# Variants of a minibinder against a Klebsiella repressor

The target is the probable [Fe-S]-dependent transcriptional repressor of *Klebsiella pneumoniae* subsp. *pneumoniae*.

Target sequence: MASLMEVRDMLALQGRMEAKQLSARLQTPQPLIDAMLERMEAMGKVVRISETSEGCLSGSCKSCPEGKAACRQEWWALR

Starting binder, 78 residues: PPSKDNPSPRLRRRIVRDIVEFYKAEGREAKKRGEELGLYAGDKAVRMIMKKYGEQVSMIKAYELLNEAEAVFKAENN

Modelled complex:
Amino acid sequence: MASLMEVRDMLALQGRMEAKQLSARLQTPQPLIDAMLERMEAMGKVVRISETSEGCLSGSCKSCPEGKAACRQEWWALR
Amino acid sequence: PPSKDNPSPRLRRRIVRDIVEFYKAEGREAKKRGEELGLYAGDKAVRMIMKKYGEQVSMIKAYELLNEAEAVFKAENN
């Protein structure tokens, strides 16, 4: 079970990560990772980065790994 | 109805107060060392809540209550 310090250390090593990547790497349920990240955001220790892939919006491109769900990604990084 | 993810309002208030008092004590010790409260204090607070209330509150909810309690602590400390 991960701690806030372990989440911070993982982000420091990787630069930025999705919550599901943190969940897998720290072997911690994603709902708990989400709560921990929200806590760290409230402290001003992390920033939420939202990106949209333009390729997925065309409808003709299937390059997104998970189809339309992958057209919006949220990343987390140390502030 | 109450659950670990949705504890009663009375229990929520009790947990929030416990965390605020914990932060007051941790803040006094941190000032002796010239430090500020950080992630480690948050980890300790959640661990304390799970030890005292783990049968009545989930860890996810404990982190949410920690955020609420920190806001209360800062308002009372300033």

The site is mostly helical. Target Leu4, Met5, Leu32, Met36, Met40 and Met43 offer nonpolar surface, and Arg39 a positive charge. The binder meets them mainly with helices 2 and 3. All structures and outcomes here are computed predictions about the interface, not measurements.

## 1. Gly42 to Phe

Binder Gly42, in helix 2, only grazes target Leu4. After the swap to Phe, predicted affinity is about level with the starting design, which remains the current lead. The ring rests against target Arg39 and Met43, but binder Tyr23 and Asp43 each lose a hydrogen bond, perhaps cancelling the benefit.

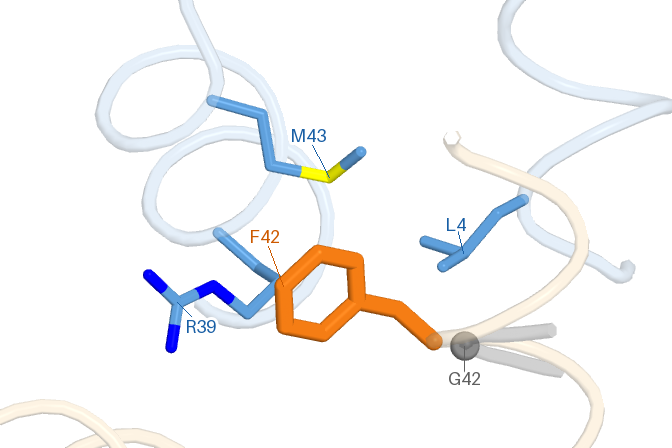
Gly42 to Phe beside target Leu4, Arg39 and Met43, with the old residue gray, the new orange and the target's blue. The close-ups each come from a single predicted structure, whose polar contacts are dashed; the description keeps to bonds found in a majority of the models.

## 2. Leu39 to Tyr, Asp43 to Phe, Ile60 to Glu

Binder Leu39 nestles among target Leu4, Arg8, Met40 and Met43. Binder Asp43 hydrogen-bonds to the target backbone at Leu4 and Met5, and Ile60 touches target Pro31 and Leu32. Modeled together, the swaps appear to impair binding severely. No reliable pose emerges, and no single swap can be blamed.

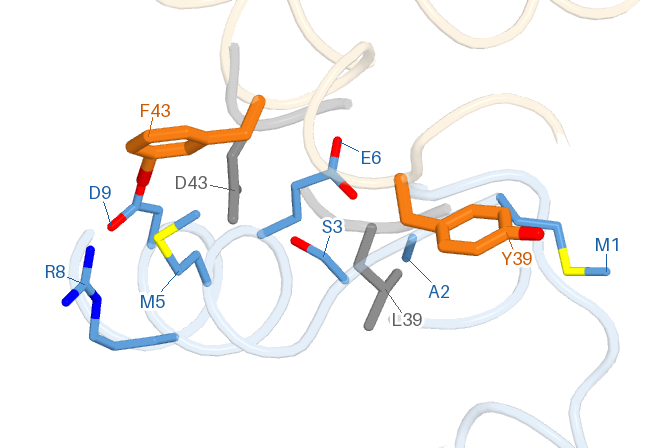
Leu39 to Tyr and Asp43 to Phe near target Ser3, Met5 and Arg8, with the old binder overlaid on the new pose.

## 3. Ile60 to Met

Binder Ile60, in helix 3 against target Pro31 and Leu32, now changes alone. With Met, the binder is predicted to bind far more weakly, and its placement is uncertain. A longer side chain may fit poorly against this target helix.

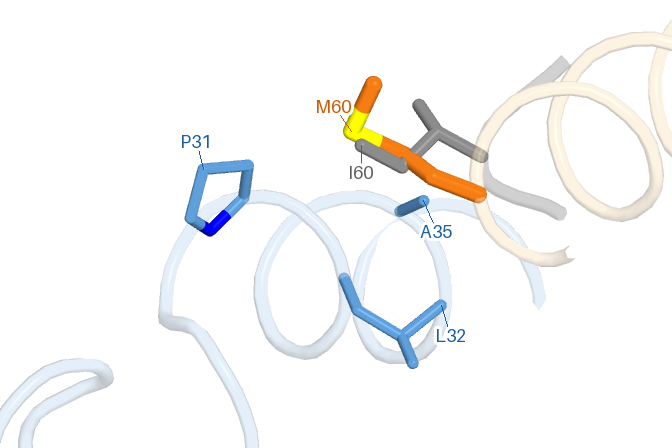
Ile60 to Met beside target Pro31, Leu32 and Ala35.

## 4. Leu66 to Asp

Binder Leu66, in helix 3, lies against target Arg39. With Asp, the binder is expected to bind far more avidly, and this variant becomes the current lead. Asp66 keeps the contact and adds a salt bridge, while binder Glu70 also settles against Arg39. Charge pairing probably explains the gain.

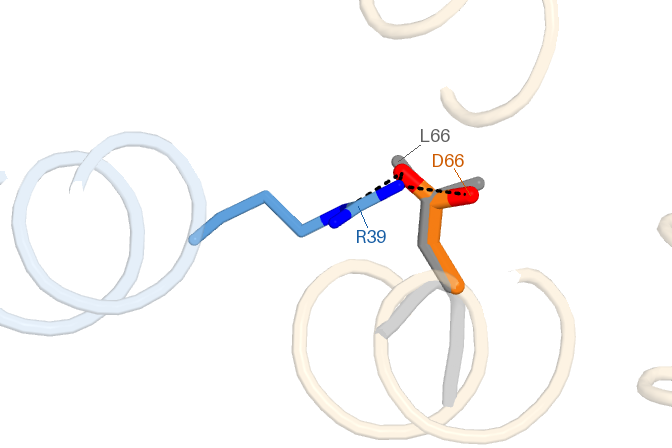
Leu66 to Asp beside target Arg39.

## 5. Tyr63 to Met

Binder Tyr63, in helix 3, spans target Leu4, Leu32, Met36 and Arg39. Swapping it for Met greatly loosens the predicted grip and leaves no dependable pose. A flexible chain probably cannot replace the ring's broad packing surface.

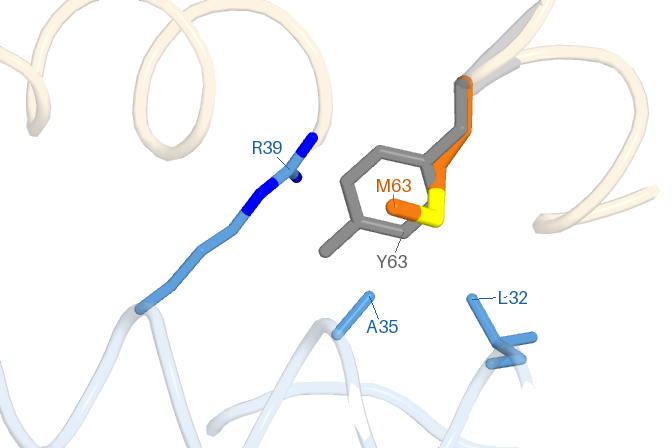
Tyr63 to Met near target Leu32, Ala35 and Arg39, with the old binder overlaid on the new pose.

## 6. Met59 to Leu

Binder Met59, in helix 3, touches target Leu32. After the swap, computed affinity roughly matches the current lead's, so Met stays. Leu keeps that contact and also reaches target Met1, suggesting that either nonpolar side chain serves.

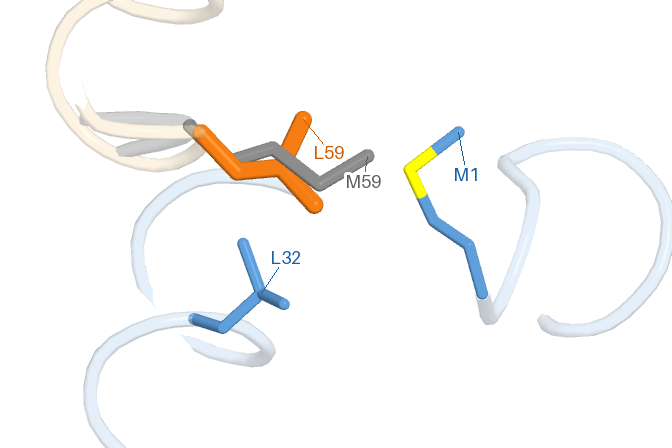
Met59 to Leu beside target Met1 and Leu32.

## 7. Gly42 to Tyr

Binder Gly42, in glancing contact with target Leu4, becomes Tyr. In the model, this appears to impair binding sharply. Tyr42 meets target Met43, and contacts shift: binder Leu39 gains target Met5 but loses Met40 and Lys45, and binder Asp43 loses its hydrogen bond to Met5.

The ring may displace its neighbors. However, Phe was tolerated before Asp66 was present, and the contacts do not settle why the two differ.

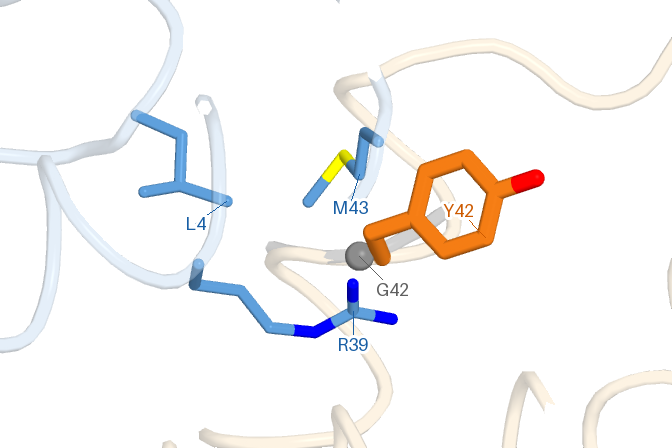
Gly42 to Tyr beside target Leu4, Arg39 and Met43.

## 8. Asn67 to Thr

Binder Asn67, in helix 3, touches and hydrogen-bonds to target Arg39. Following the swap, the binder is predicted to bind more strongly, and Thr67 joins Asp66 in the current lead. Thr still touches Arg39 but lacks the hydrogen bond in this model, and binder Leu39 loses target Met43. These contacts do not explain the gain.

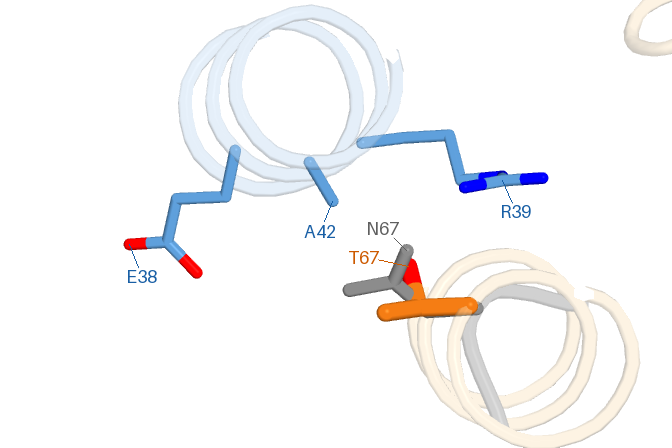
Asn67 to Thr beside target Glu38, Arg39 and Ala42.

## 9. Gly42 to Asp, Ile60 to Ala, Asp66 to Leu

In the current lead, Gly42 skims target Leu4 and Met43, Ile60 touches target Pro31, Leu32 and Ala35, and Asp66 pairs with target Arg39. With all three swaps, the binder is expected to bind more avidly, and all are carried forward.

Asp42 rests against Leu4 and Met43 and forms a salt bridge to Arg39, while Leu66 keeps only nonpolar contact with that arginine. Ala60 touches just Leu32. The new bridge plausibly replaces the old one, though no swap's contribution is isolated.

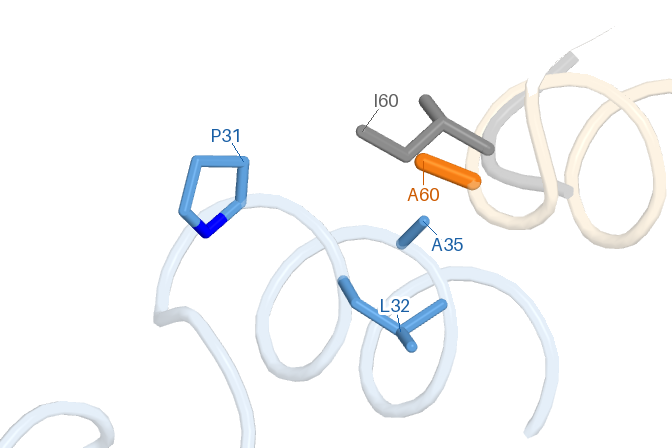
Ile60 to Ala beside target Pro31, Leu32 and Ala35.

## 10. Tyr23 to Phe, Tyr40 to Glu, Glu64 to Lys

On the binder, Tyr23 in helix 1 hydrogen-bonds to target Arg39, Tyr40 in helix 2 brushes target Met5, and Glu64 in helix 3 has no lasting target contact. The swaps leave the predicted grip much as it was and are not kept. Phe23 loses the hydrogen bond, Glu40 touches Met5 as binder Leu39 leaves it, and Lys64 reaches target Ala35. Gains and losses may balance.

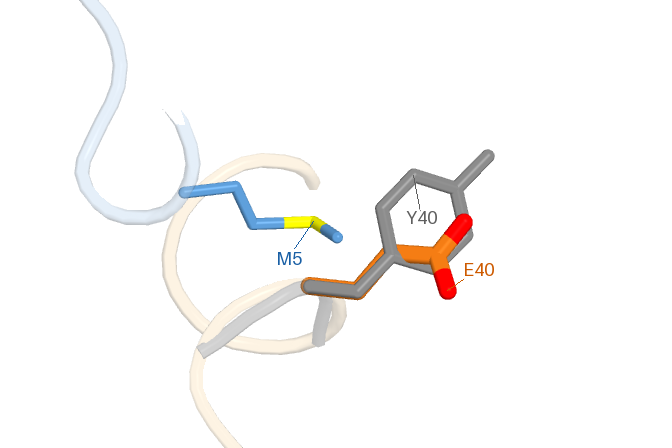
Tyr40 to Glu beside target Met5.

## 11. Arg47 to Glu

Binder Arg47, in helix 2, makes no consistent contact with the target. After this charge reversal, predicted affinity is on par with the current lead, which stands. Glu47 finds no partner either, so the position probably lies outside the interface.

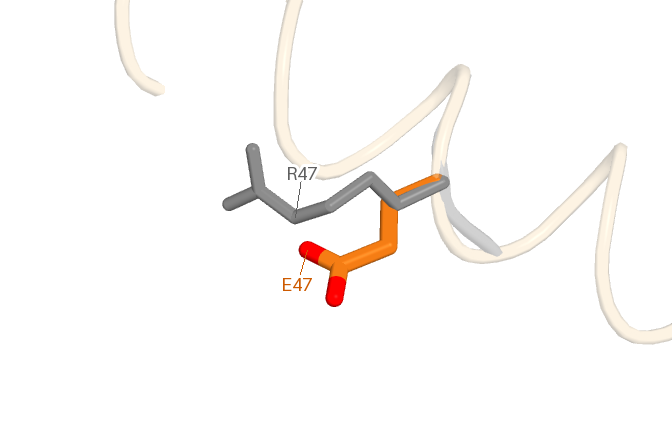
Arg47 to Glu, with no target residue near enough to draw.

## 12. Tyr40 to Trp, Asp42 to Gln, Ala60 to Trp

Binder Tyr40 grazes target Met5, Asp42 pairs with target Arg39, and Ala60 touches target Leu32. Modeled together, these swaps appear to weaken binding greatly, and the pose is unreliable. Gln cannot form the salt bridge and Trp60 may crowd the interface, but the effects cannot be separated.

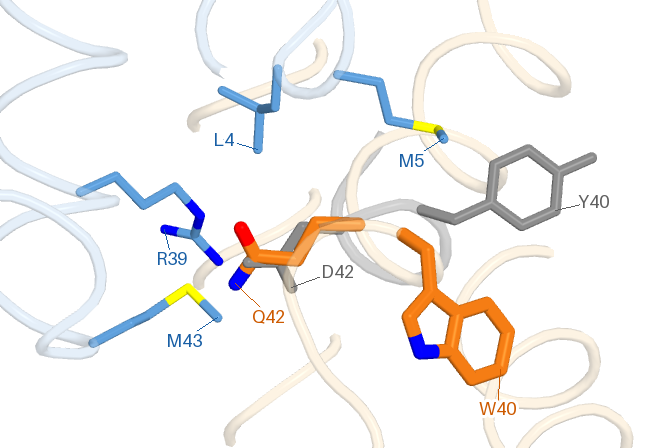
Asp42 to Gln and Tyr40 to Trp near target Leu4, Met5, Arg39 and Met43.

## 13. Tyr40 to Glu

Binder Tyr40, lightly touching target Met5, now changes alone. Following the swap, the binder is predicted to bind about as strongly as before, so Tyr stays. Glu40 lies against Met5, and binder Tyr23 loses its hydrogen bond to target Arg39. Neither that bond nor the ring at position 40 seems essential.

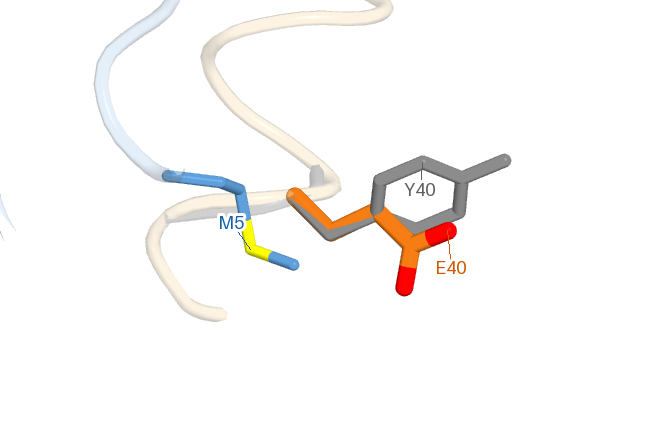
Tyr40 to Glu next to target Met5.

## 14. Asp43 to Glu, Ala60 to Met, Tyr63 to Trp

Binder Asp43 holds the target backbone at Leu4 and Met5, Ala60 touches target Leu32, and Tyr63 covers target Leu4, Leu32, Ala35 and Met36. With all three enlarged, the binder is expected to bind far less avidly, and it cannot be placed with confidence. Crowding is plausible. Met60 was harmful alone in variant 3, but its share here is unknown.

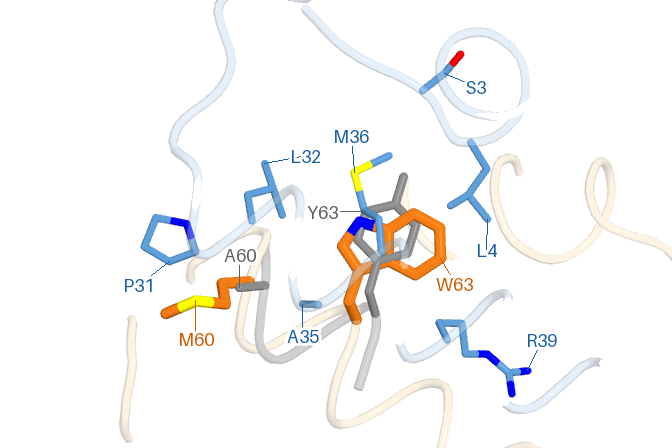
Tyr63 to Trp and Ala60 to Met near target Leu4, Pro31, Leu32, Met36 and Arg39.

## 15. Ser3 to Thr

The binder's own Ser3 sits in a loop with no regular target contact. Swapping it for Thr leaves the predicted grip about the same, and the current lead stands. Thr3 does not engage the target either, which likely explains the result.

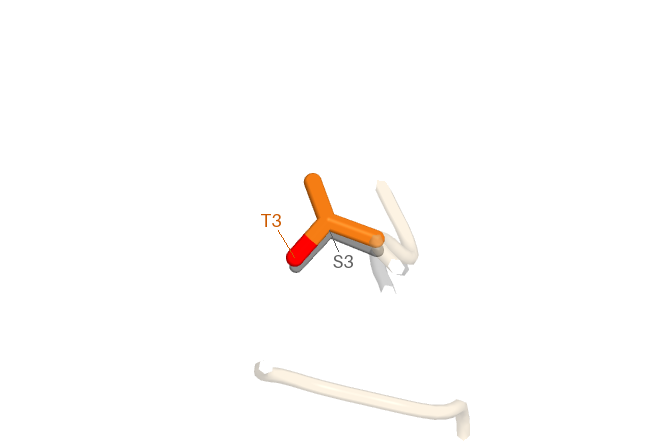
Binder Ser3 to Thr, with no target residue near enough to draw.

## What the predictions favor

The best design is variant 9: PPSKDNPSPRLRRRIVRDIVEFYKAEGREAKKRGEELGLYADDKAVRMIMKKYGEQVSMAKAYELLTEAEAVFKAENN

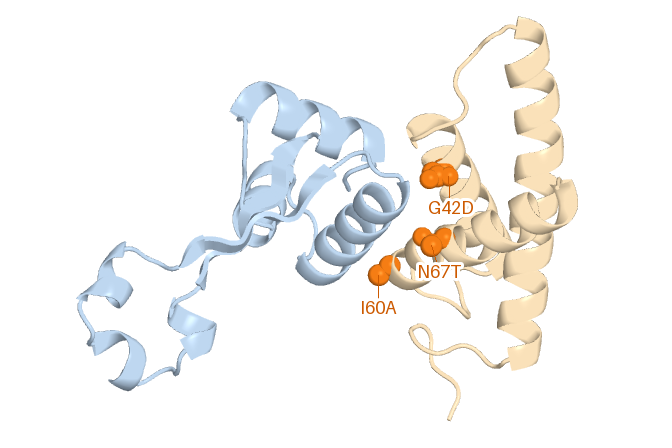
The final complex, with the target pale blue, the binder pale orange and side chains that differ from the start as orange spheres.

This design differs from the start by Gly42 to Asp, Ile60 to Ala and Asn67 to Thr. Its predicted binding is far stronger, and its interface is modeled with confidence.

The predictions favor an acidic partner for target Arg39 in addition to binder Glu70. Asp supplies it from binder position 66 or, in the best design, position 42; the two together are untested. Binder Tyr23 and Thr67 both hydrogen-bond to Arg39 in the final model, with Leu66 alongside.

On the target's nonpolar surface, the favored designs keep aliphatic Leu39 and aromatic Tyr63, with Met or Leu at binder position 59 and compact Ala or Ile at 60. They also keep Asp43, whose short carboxylate suits the target backbone at Leu4 and Met5. Leu39 and Asp43 are never changed alone, so their importance is inferred largely from contacts. Binder positions 3, 40 and 47 tolerate the single swaps tried.

The predictions argue against Met at binder position 60 or 63, Tyr at 42, and enlarging several interface side chains at once.